The starting design is a nanobody that rests all three of its binding loops on a MIP18 family-like domain-containing protein from Skermanella.

Target sequence: MTPNTPEAAAWDALTQVIDPETELSIVNMGLVYDIDGTPDGLLVRLTLTHPSCPMGELIVQQAEKALAAISTPACSARIELTFDPPWTPDLITPEGRRQLDRAGD

Starting design: EVQLVESGGGLVQPGGSLRLSCAASGRTGLPIYTAWYRQAPGKGRELVAGILFRSFIEYADSVKGRFTISRDNAKNTLYLQMNSLRPEDTAVYYCAAEYVPSGDDPDSDYGSYYYWGQGTLVTVSS

A model of the two together, with the target as the first chain:
């Protein structure tokens, strides 16, 4: 049996959001910095690979949609887009790296 | 080991065109970043154009509208089409590629590896 916390549900929902430049989930790209509980619900801190990324609005919108699907009246989620710290490739997960290895196939 | 081999440099008159190629071998997969840099005599190496992942492209201001970077993934080859060449474009042009460590390498302490070609000389002169 897998425990189901609001934070775990949010992490899982965000795995469904794909960065179109890499075809990796934003979780595997390391774009989700943190998910914190607050009195009003969850705060998700999100970044992009570059502040000028043209797909940035799409990624944020898809993340909001994914979080809305798991929100309840007692616990909603909101996104804070941040570039502090800036994203670096070190944040790509091992599974993300394996997917990048296969992306040229 | 990744190897990058540039070609296409040469002597061209002002206003002319050249197309540079950079063939990559030794690894498959999507690089983080692929780019052309150049180094003029007595100057530092500078970015000319780069591609982040699949299609996010940037150009140095001095080449916008004249140069076009592209990649053929099937050939694992990066290109730089240089049009309307000027004497200030004279430089050695270097191909670079940045890859993450393989996902099957659990001992990597670094987030990426950066590789350079040996360069190809472009001379724009009357």
């Amino acid at each position: 049996m897998t425990p189901n916390t609001p934070e775990a549900a949010a992490w899982d929902a965000l795995t469904q959001v794909i960065d179109p430049e890499t075809e990796l989930s934003i979780v595997n790209m390391g774009l989700v910095y943190d998910i914190d509980g607050t009195p009003d619900g969850l705060l998700v801190r999100l970044t992009l690979t570059h502040p000028s990324c043209p797909m940035g609005e799409l990624i944020v919108q898809q993340a909001e949609k994914a979080l809305a699907a798991i929100s309840t009246p007692a616990c909603s989620a909101r996104i804070e887009l941040t570039f502090d710290p800036p994203w670096t490739p070190d944040l790509i997960t091992p599974e993300g790296r394996r997917q990048l290895d296969r992306a040229g196939d | 080991e990744v190897q990058l081999v540039e070609s296409g440099g040469g002597l061209v008159q002002p206003g002319g065109s050249l197309r540079l190629s950079c063939a990559a071998s030794g690894r498959t997969g999507l690089p983080i970043y692929t780019a052309w840099y150049r180094q003029a005599p007595g100057k530092g190496r500078e970015l000319v154009a780069g591609i982040l992942f699949r299609s996010f492209i940037e150009y140095a201001d001095s080449v916008k509208g004249r140069f076009t970077i592209s990649r053929d993934n099937a050939k694992n080859t990066l290109y730089l089409q240089m049009n309307s060449l000027r004497p200030e474009d004279t430089a050695v042009y270097y191909c670079a590629a940045e890859y993450v460590p393989s996902g099957d390498d659990p001992d990597s302490d670094y987030g990426s590896y950066y590789y350079w070609g040996q360069g190809t000389l472009v001379t724009v002169s009357s």

Numbering runs sequentially along each chain, not by an antibody scheme. Every structure and effect here is computed by modelling the complex and rating its interface, and none is measured.

In the binder's CDR1, Arg27 forms a salt bridge with target Asp101, Leu30 meets target Leu100 through packing and a backbone hydrogen bond, and Ile32 leans on target Pro89. In CDR2, Phe53 nestles against target Thr22, Met29 and Trp87, while Phe56 covers target His50, Ser52 and Pro54. Between them, Arg54 and Ser55 hydrogen-bond to target Glu21, and Arg54 pairs with target Glu23. CDR3 sets Val100 against target Arg97 and Leu100 and adds hydrogen bonds to target Asp90 and Asp101.

## Proline at 103

The binder bearing proline in place of Gly103 is predicted to fall far short of the starting design, our first reference. The glycine backbone hydrogen-bonds to target Asp101, whereas the variant has no reliable pose. Proline lacks an amide hydrogen and restricts the backbone, either of which could upset CDR3.

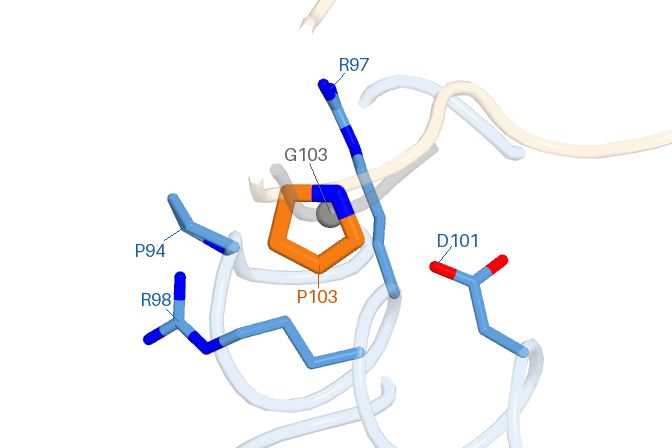
Proline (orange) in place of Gly103 (gray), overlaid on the reference pose, with target Pro94, Arg97, Arg98 and Asp101 in blue. The close-ups each come from a single predicted structure, whose polar contacts are dashed; only those that persist from model to model count as bonds in the text.

## Glutamine at 53

Glutamine in place of Phe53 likely makes a much poorer binder than the reference. The ring lies against target Thr22, Met29 and Trp87, and without it no convincing complex emerges. A polar amide probably suits this largely greasy patch badly.

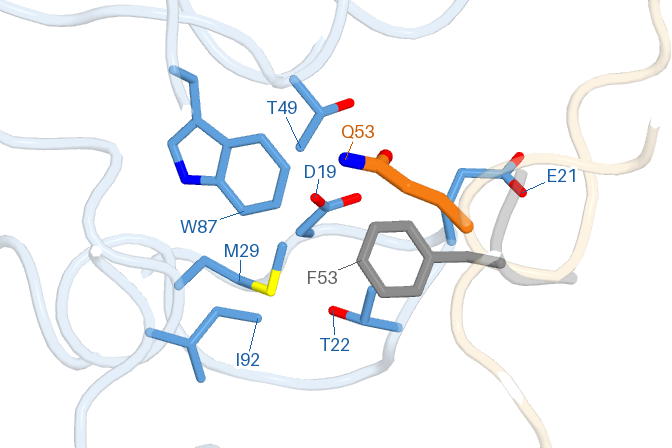
Glutamine in place of Phe53, overlaid on the reference pose near target Thr22, Met29 and Trp87.

## Asparagine at 52

If tested, asparagine in place of Leu52 should come out far behind the reference. Leucine only grazes target Glu21, Thr49 and His50, so its contacts hardly explain why the variant cannot be placed reliably. It may support the shape of CDR2.

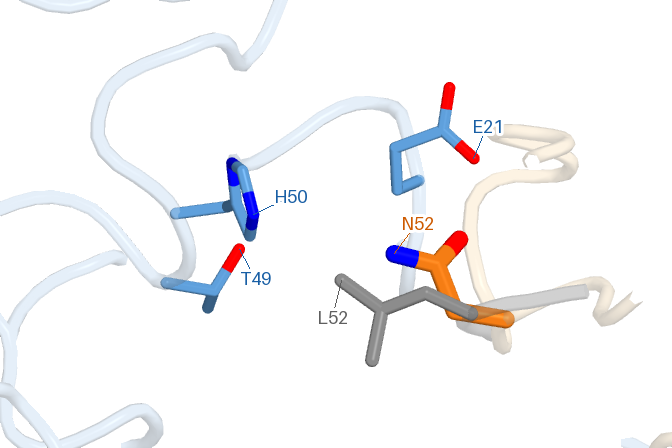
Asparagine in place of Leu52, overlaid on the reference pose near target Glu21, Thr49 and His50.

## Tyrosine at 56

Calculations indicate that tyrosine in place of Phe56 strongly disfavors complex formation. Packing against target His50, Ser52 and Pro54 gives way to an uncertain pose. Tyrosine adds just a hydroxyl, which may lack room or a hydrogen-bonding partner.

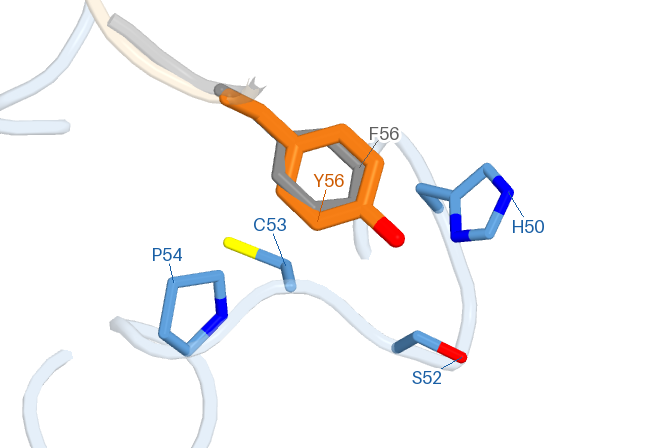
Tyrosine in place of Phe56, overlaid on the reference pose near target His50, Ser52 and Pro54.

## Alanine at 111

The binder with alanine in place of Gly111 is predicted to trail the reference badly. Glycine's backbone hydrogen-bonds to target Asp90, but the variant finds no dependable fit. The loop may need a conformation that only glycine adopts easily.

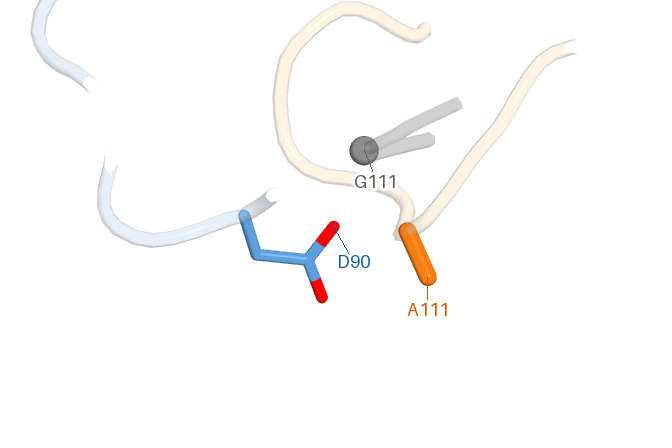
Alanine in place of Gly111, overlaid on the reference pose near target Asp90.

## Alanine at 101

Alanine in place of Pro101 likely gives a much better binder, and this variant becomes the reference. Both residues merely brush target Arg97, so the changes lie elsewhere. Binder Ser102 and Gly103 lose their hydrogen bonds to target Asp101, while binder Asp104 now packs against target Arg98. In CDR2, Phe53 reaches target Thr49, and Arg54 gains a backbone hydrogen bond to target Glu21. Removing the rigid proline plausibly lets CDR3 resettle and the whole binder seat better.

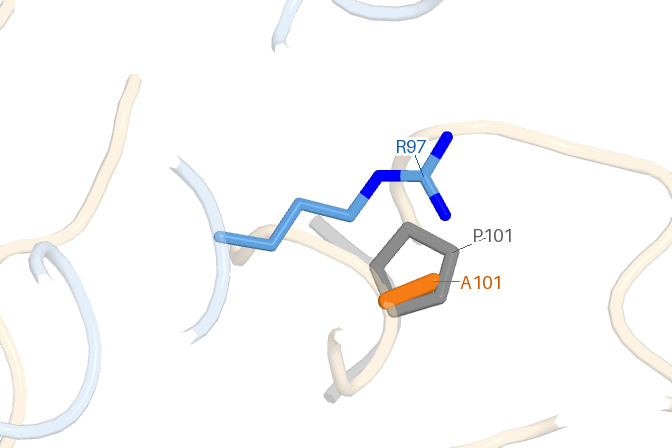
Alanine in place of Pro101, beside target Arg97.

## Arginine at 29

Arginine in place of Gly29 should finish far behind the new reference. Glycine sits lightly against target Leu100, Asp101 and Gly104. Despite that nearby acid, arginine yields no trustworthy pose, perhaps because it crowds CDR1.

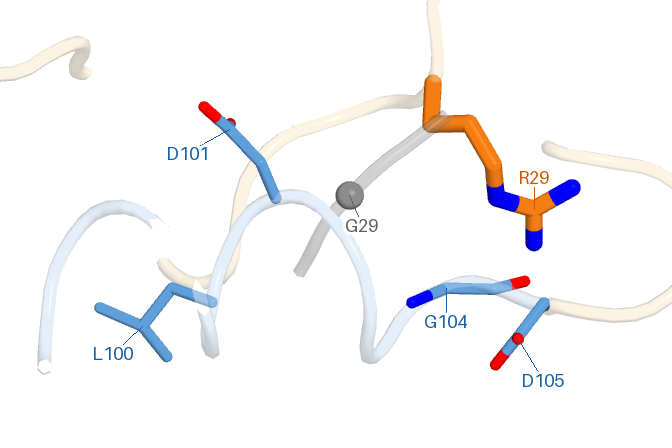
Arginine in place of Gly29, overlaid on the reference pose near target Leu100, Asp101 and Gly104.

## Threonine at 53

In the calculations, threonine in place of Phe53 weighs heavily against binding. The ring now spans target Thr22, Met29, Thr49, Trp87 and Leu100. Threonine, which leaves the pose unresolved, is probably too small and polar to cover them.

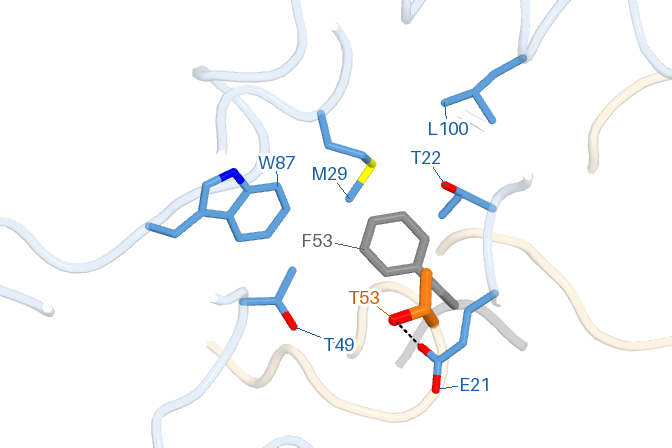
Threonine in place of Phe53, among target Thr22, Met29, Thr49, Trp87 and Leu100.

## Aspartate at 29

The binder carrying aspartate in place of Gly29 is expected to do far worse than the reference. Glycine's light contact with target Leu100, Asp101 and Gly104 gives way to an uncertain placement. Since both charges fail, space or backbone geometry seems the likelier constraint.

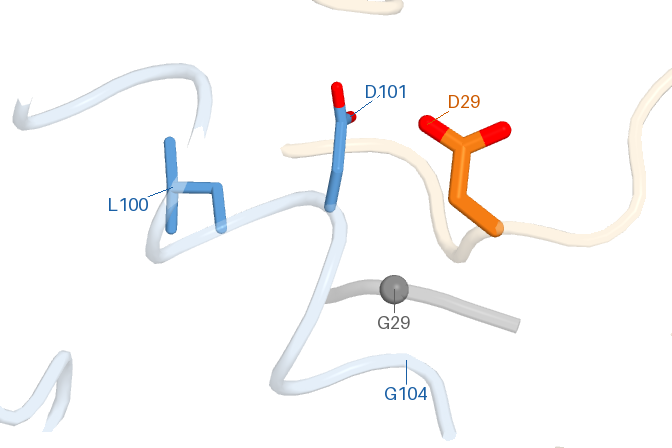
Aspartate in place of Gly29, near target Leu100, Asp101 and Gly104.

## Leucine at 56

Leucine in place of Phe56 likely makes a poorer binder than the reference. It keeps the packing against target His50 but loses that against Ser52 and Pro54. Alongside the tyrosine result, this suggests a preference for a broad ring with no polar tip.

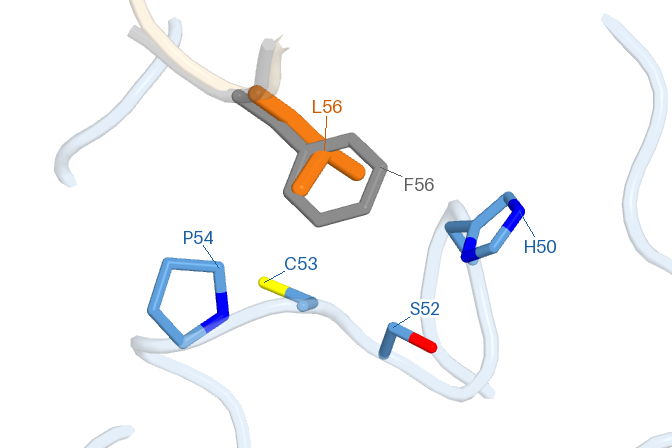
Leucine in place of Phe56, beside target His50, Ser52 and Pro54.

## Lysine at 111

If tested, lysine in place of Gly111 should land far below the reference. A positive charge might seem to suit target Asp90, glycine's backbone partner, yet no credible pose results. As with alanine, having any side chain may be the trouble.

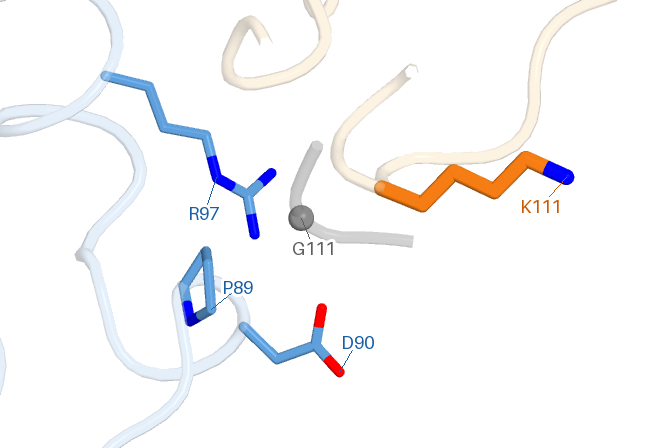
Lysine in place of Gly111, overlaid on the reference pose near target Pro89, Asp90 and Arg97.

## Asparagine at 58

Modelling indicates that asparagine in place of Glu58 strongly disfavors the complex. In the reference, the glutamate hydrogen-bonds to target His50, while the variant has no settled position. Shorter and uncharged, asparagine may be unable to keep that bond.

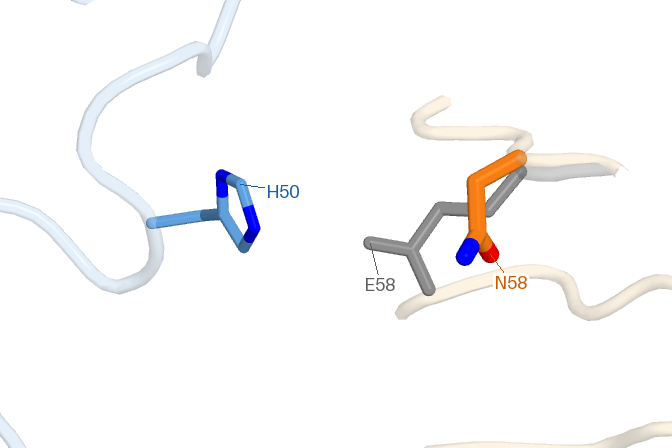
Asparagine in place of Glu58, overlaid on the reference pose near target His50.

## Glutamine at 100

The binder bearing glutamine in place of Val100 is predicted to underperform the reference by a wide margin. Valine tucks against target Arg97 and Leu100, but glutamine leaves the docking in doubt. A longer, polar side chain probably fits this spot poorly.

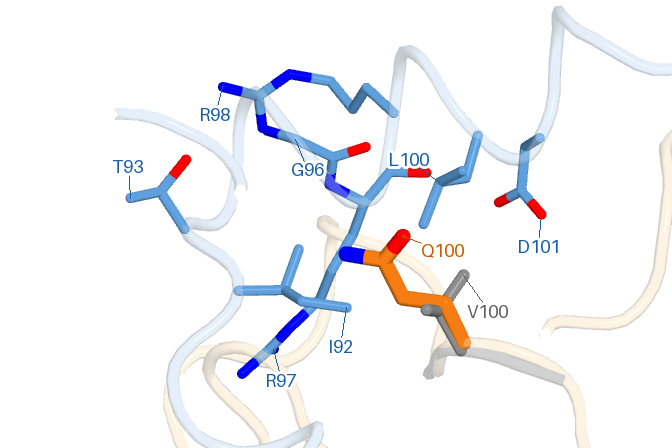
Glutamine in place of Val100, overlaid on the reference pose near target Ile92, Arg97 and Leu100.

## Arginine at 110

Arginine in place of Tyr110 likely gives a better binder, and it joins Ala101 in the reference. Tyrosine skims target Asp90, and arginine skims both Asp90 and Arg97. These faint contacts do not explain the gain, though longer-range attraction to the aspartate may contribute.

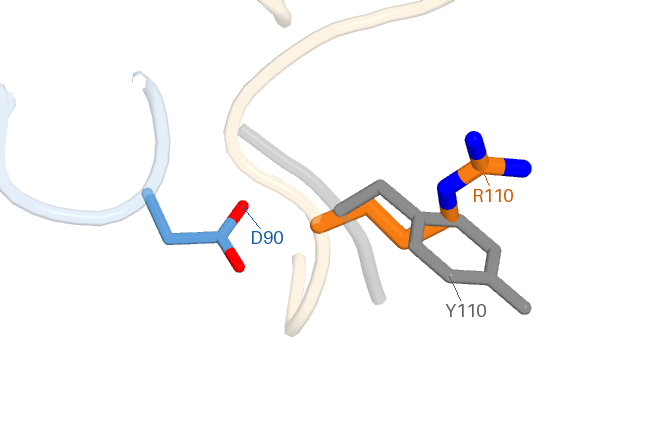
Arginine in place of Tyr110, near target Asp90.

## Tyrosine at 100

Tyrosine in place of Val100 should come out far behind the updated reference. Where valine fits against target Arg97 and Leu100, tyrosine produces no reliable complex. Taken with glutamine, it points to a site that needs something compact and nonpolar.

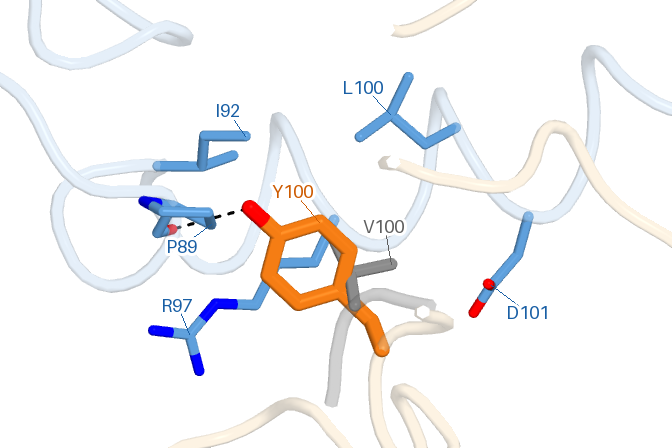
Tyrosine in place of Val100, among target Pro89, Ile92, Arg97 and Leu100.

## Asparagine at 53

Asparagine in place of Phe53 is computed to hinder complex formation severely. The ring's broad contact, including target Met29, Trp87 and Leu100, gives way to an ill-defined pose. Like glutamine and threonine, asparagine presumably offers too little hydrophobic surface.

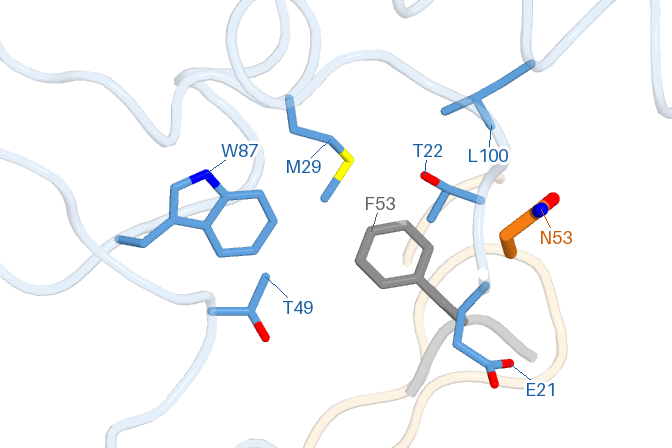
Asparagine in place of Phe53, among target Thr22, Met29, Thr49, Trp87 and Leu100.

## Glutamate at 111

The binder with glutamate in place of Gly111 is predicted to fare much worse than the reference. Glutamate packs against target Asp90 and forms a salt bridge with target Arg97. However, the backbone hydrogen bond to Asp90 disappears, and binder Phe53 loses its packing on target Thr49. The new salt bridge apparently cannot pay for the disturbed fit.

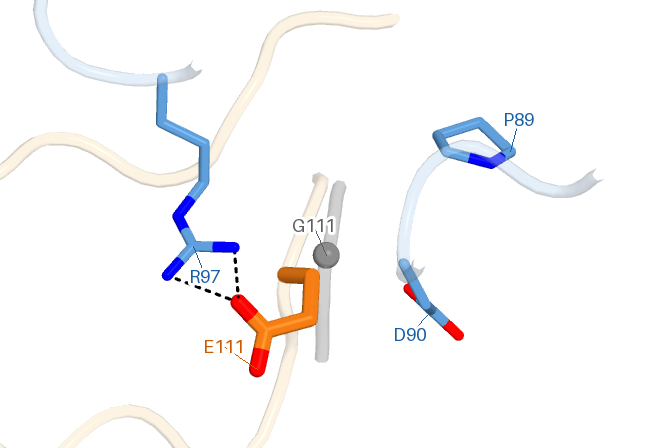
Glutamate in place of Gly111, beside target Pro89, Asp90 and Arg97.

## Tyrosine at 101

Tyrosine in place of Ala101 likely makes a far poorer binder than the reference. Contact with target Arg97 stays marginal, but target Arg98 loses its hydrogen bond to the binder's Gly103 backbone, along with its packing and salt bridge with binder Asp104. The bulky ring may shift this stretch of CDR3.

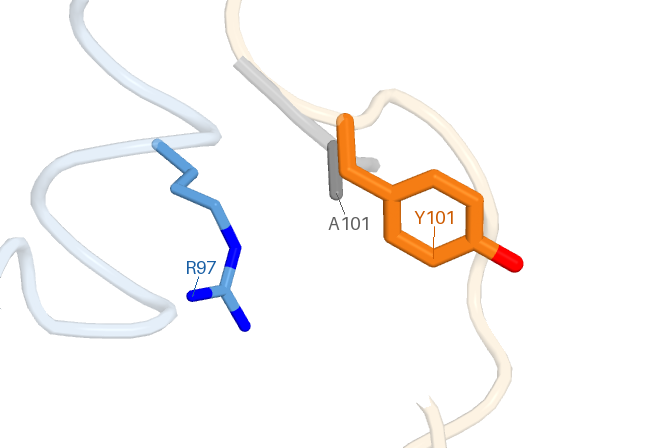
Tyrosine in place of Ala101, beside target Arg97.

## Leucine at 58

If tested, leucine in place of Glu58 should fall far behind the reference. Its side chain cannot make glutamate's hydrogen bond to target His50, and no clear pose emerges. Since asparagine also fails, reach and charge may both matter.

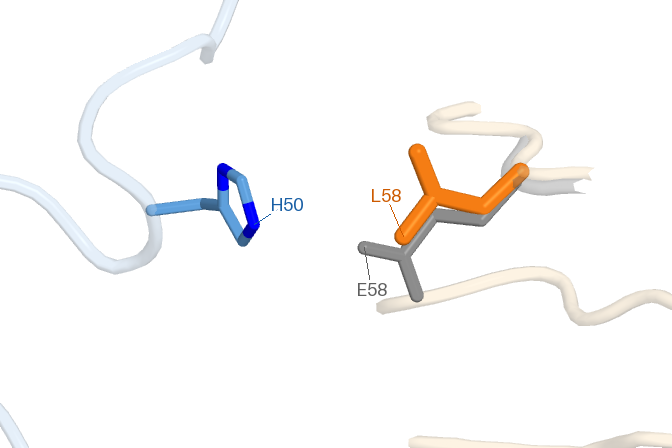
Leucine in place of Glu58, overlaid on the reference pose near target His50.

## What this target wants

The best design carries alanine in place of Pro101 and arginine in place of Tyr110. It is predicted to bind far better than the start, with moderate confidence in the modelled interface.

Final design: EVQLVESGGGLVQPGGSLRLSCAASGRTGLPIYTAWYRQAPGKGRELVAGILFRSFIEYADSVKGRFTISRDNAKNTLYLQMNSLRPEDTAVYYCAAEYVASGDDPDSDRGSYYYWGQGTLVTVSS

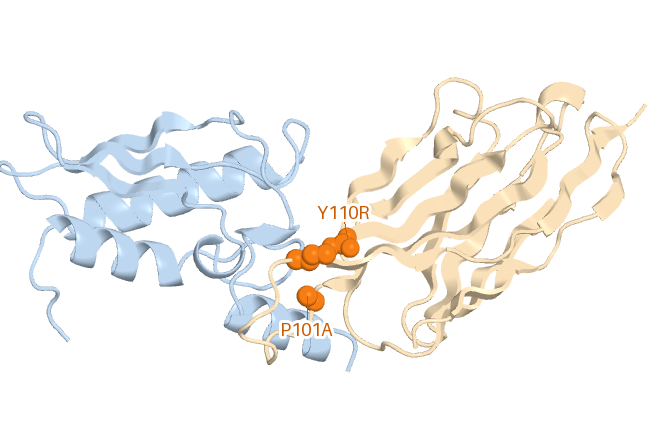
The final complex, with the target pale blue, the binder pale orange, and binder Ala101 and Arg110 as orange spheres.

In CDR2, the predictions favor phenylalanine at 53 for the patch around target Met29 and Trp87, and at 56 for target His50, Ser52 and Pro54. Glutamate at binder position 58 supplies a hydrogen bond to that histidine, and leucine is preferred to asparagine at 52. Binder Arg27, Leu30, Ile32, Arg54 and Ser55 also carry the interface, though no variant probes them.

In CDR3, they favor compact, nonpolar valine at 100, arginine at 110, and a small alanine at 101, which appears to let Gly103 and Asp104 engage target Arg98. They argue against polar replacements for either phenylalanine, bulk at binder positions 100 and 101, proline at 101 or 103, and adding side chains to the binder's glycines at 29 and 111, even when an opposite charge lies nearby on the target.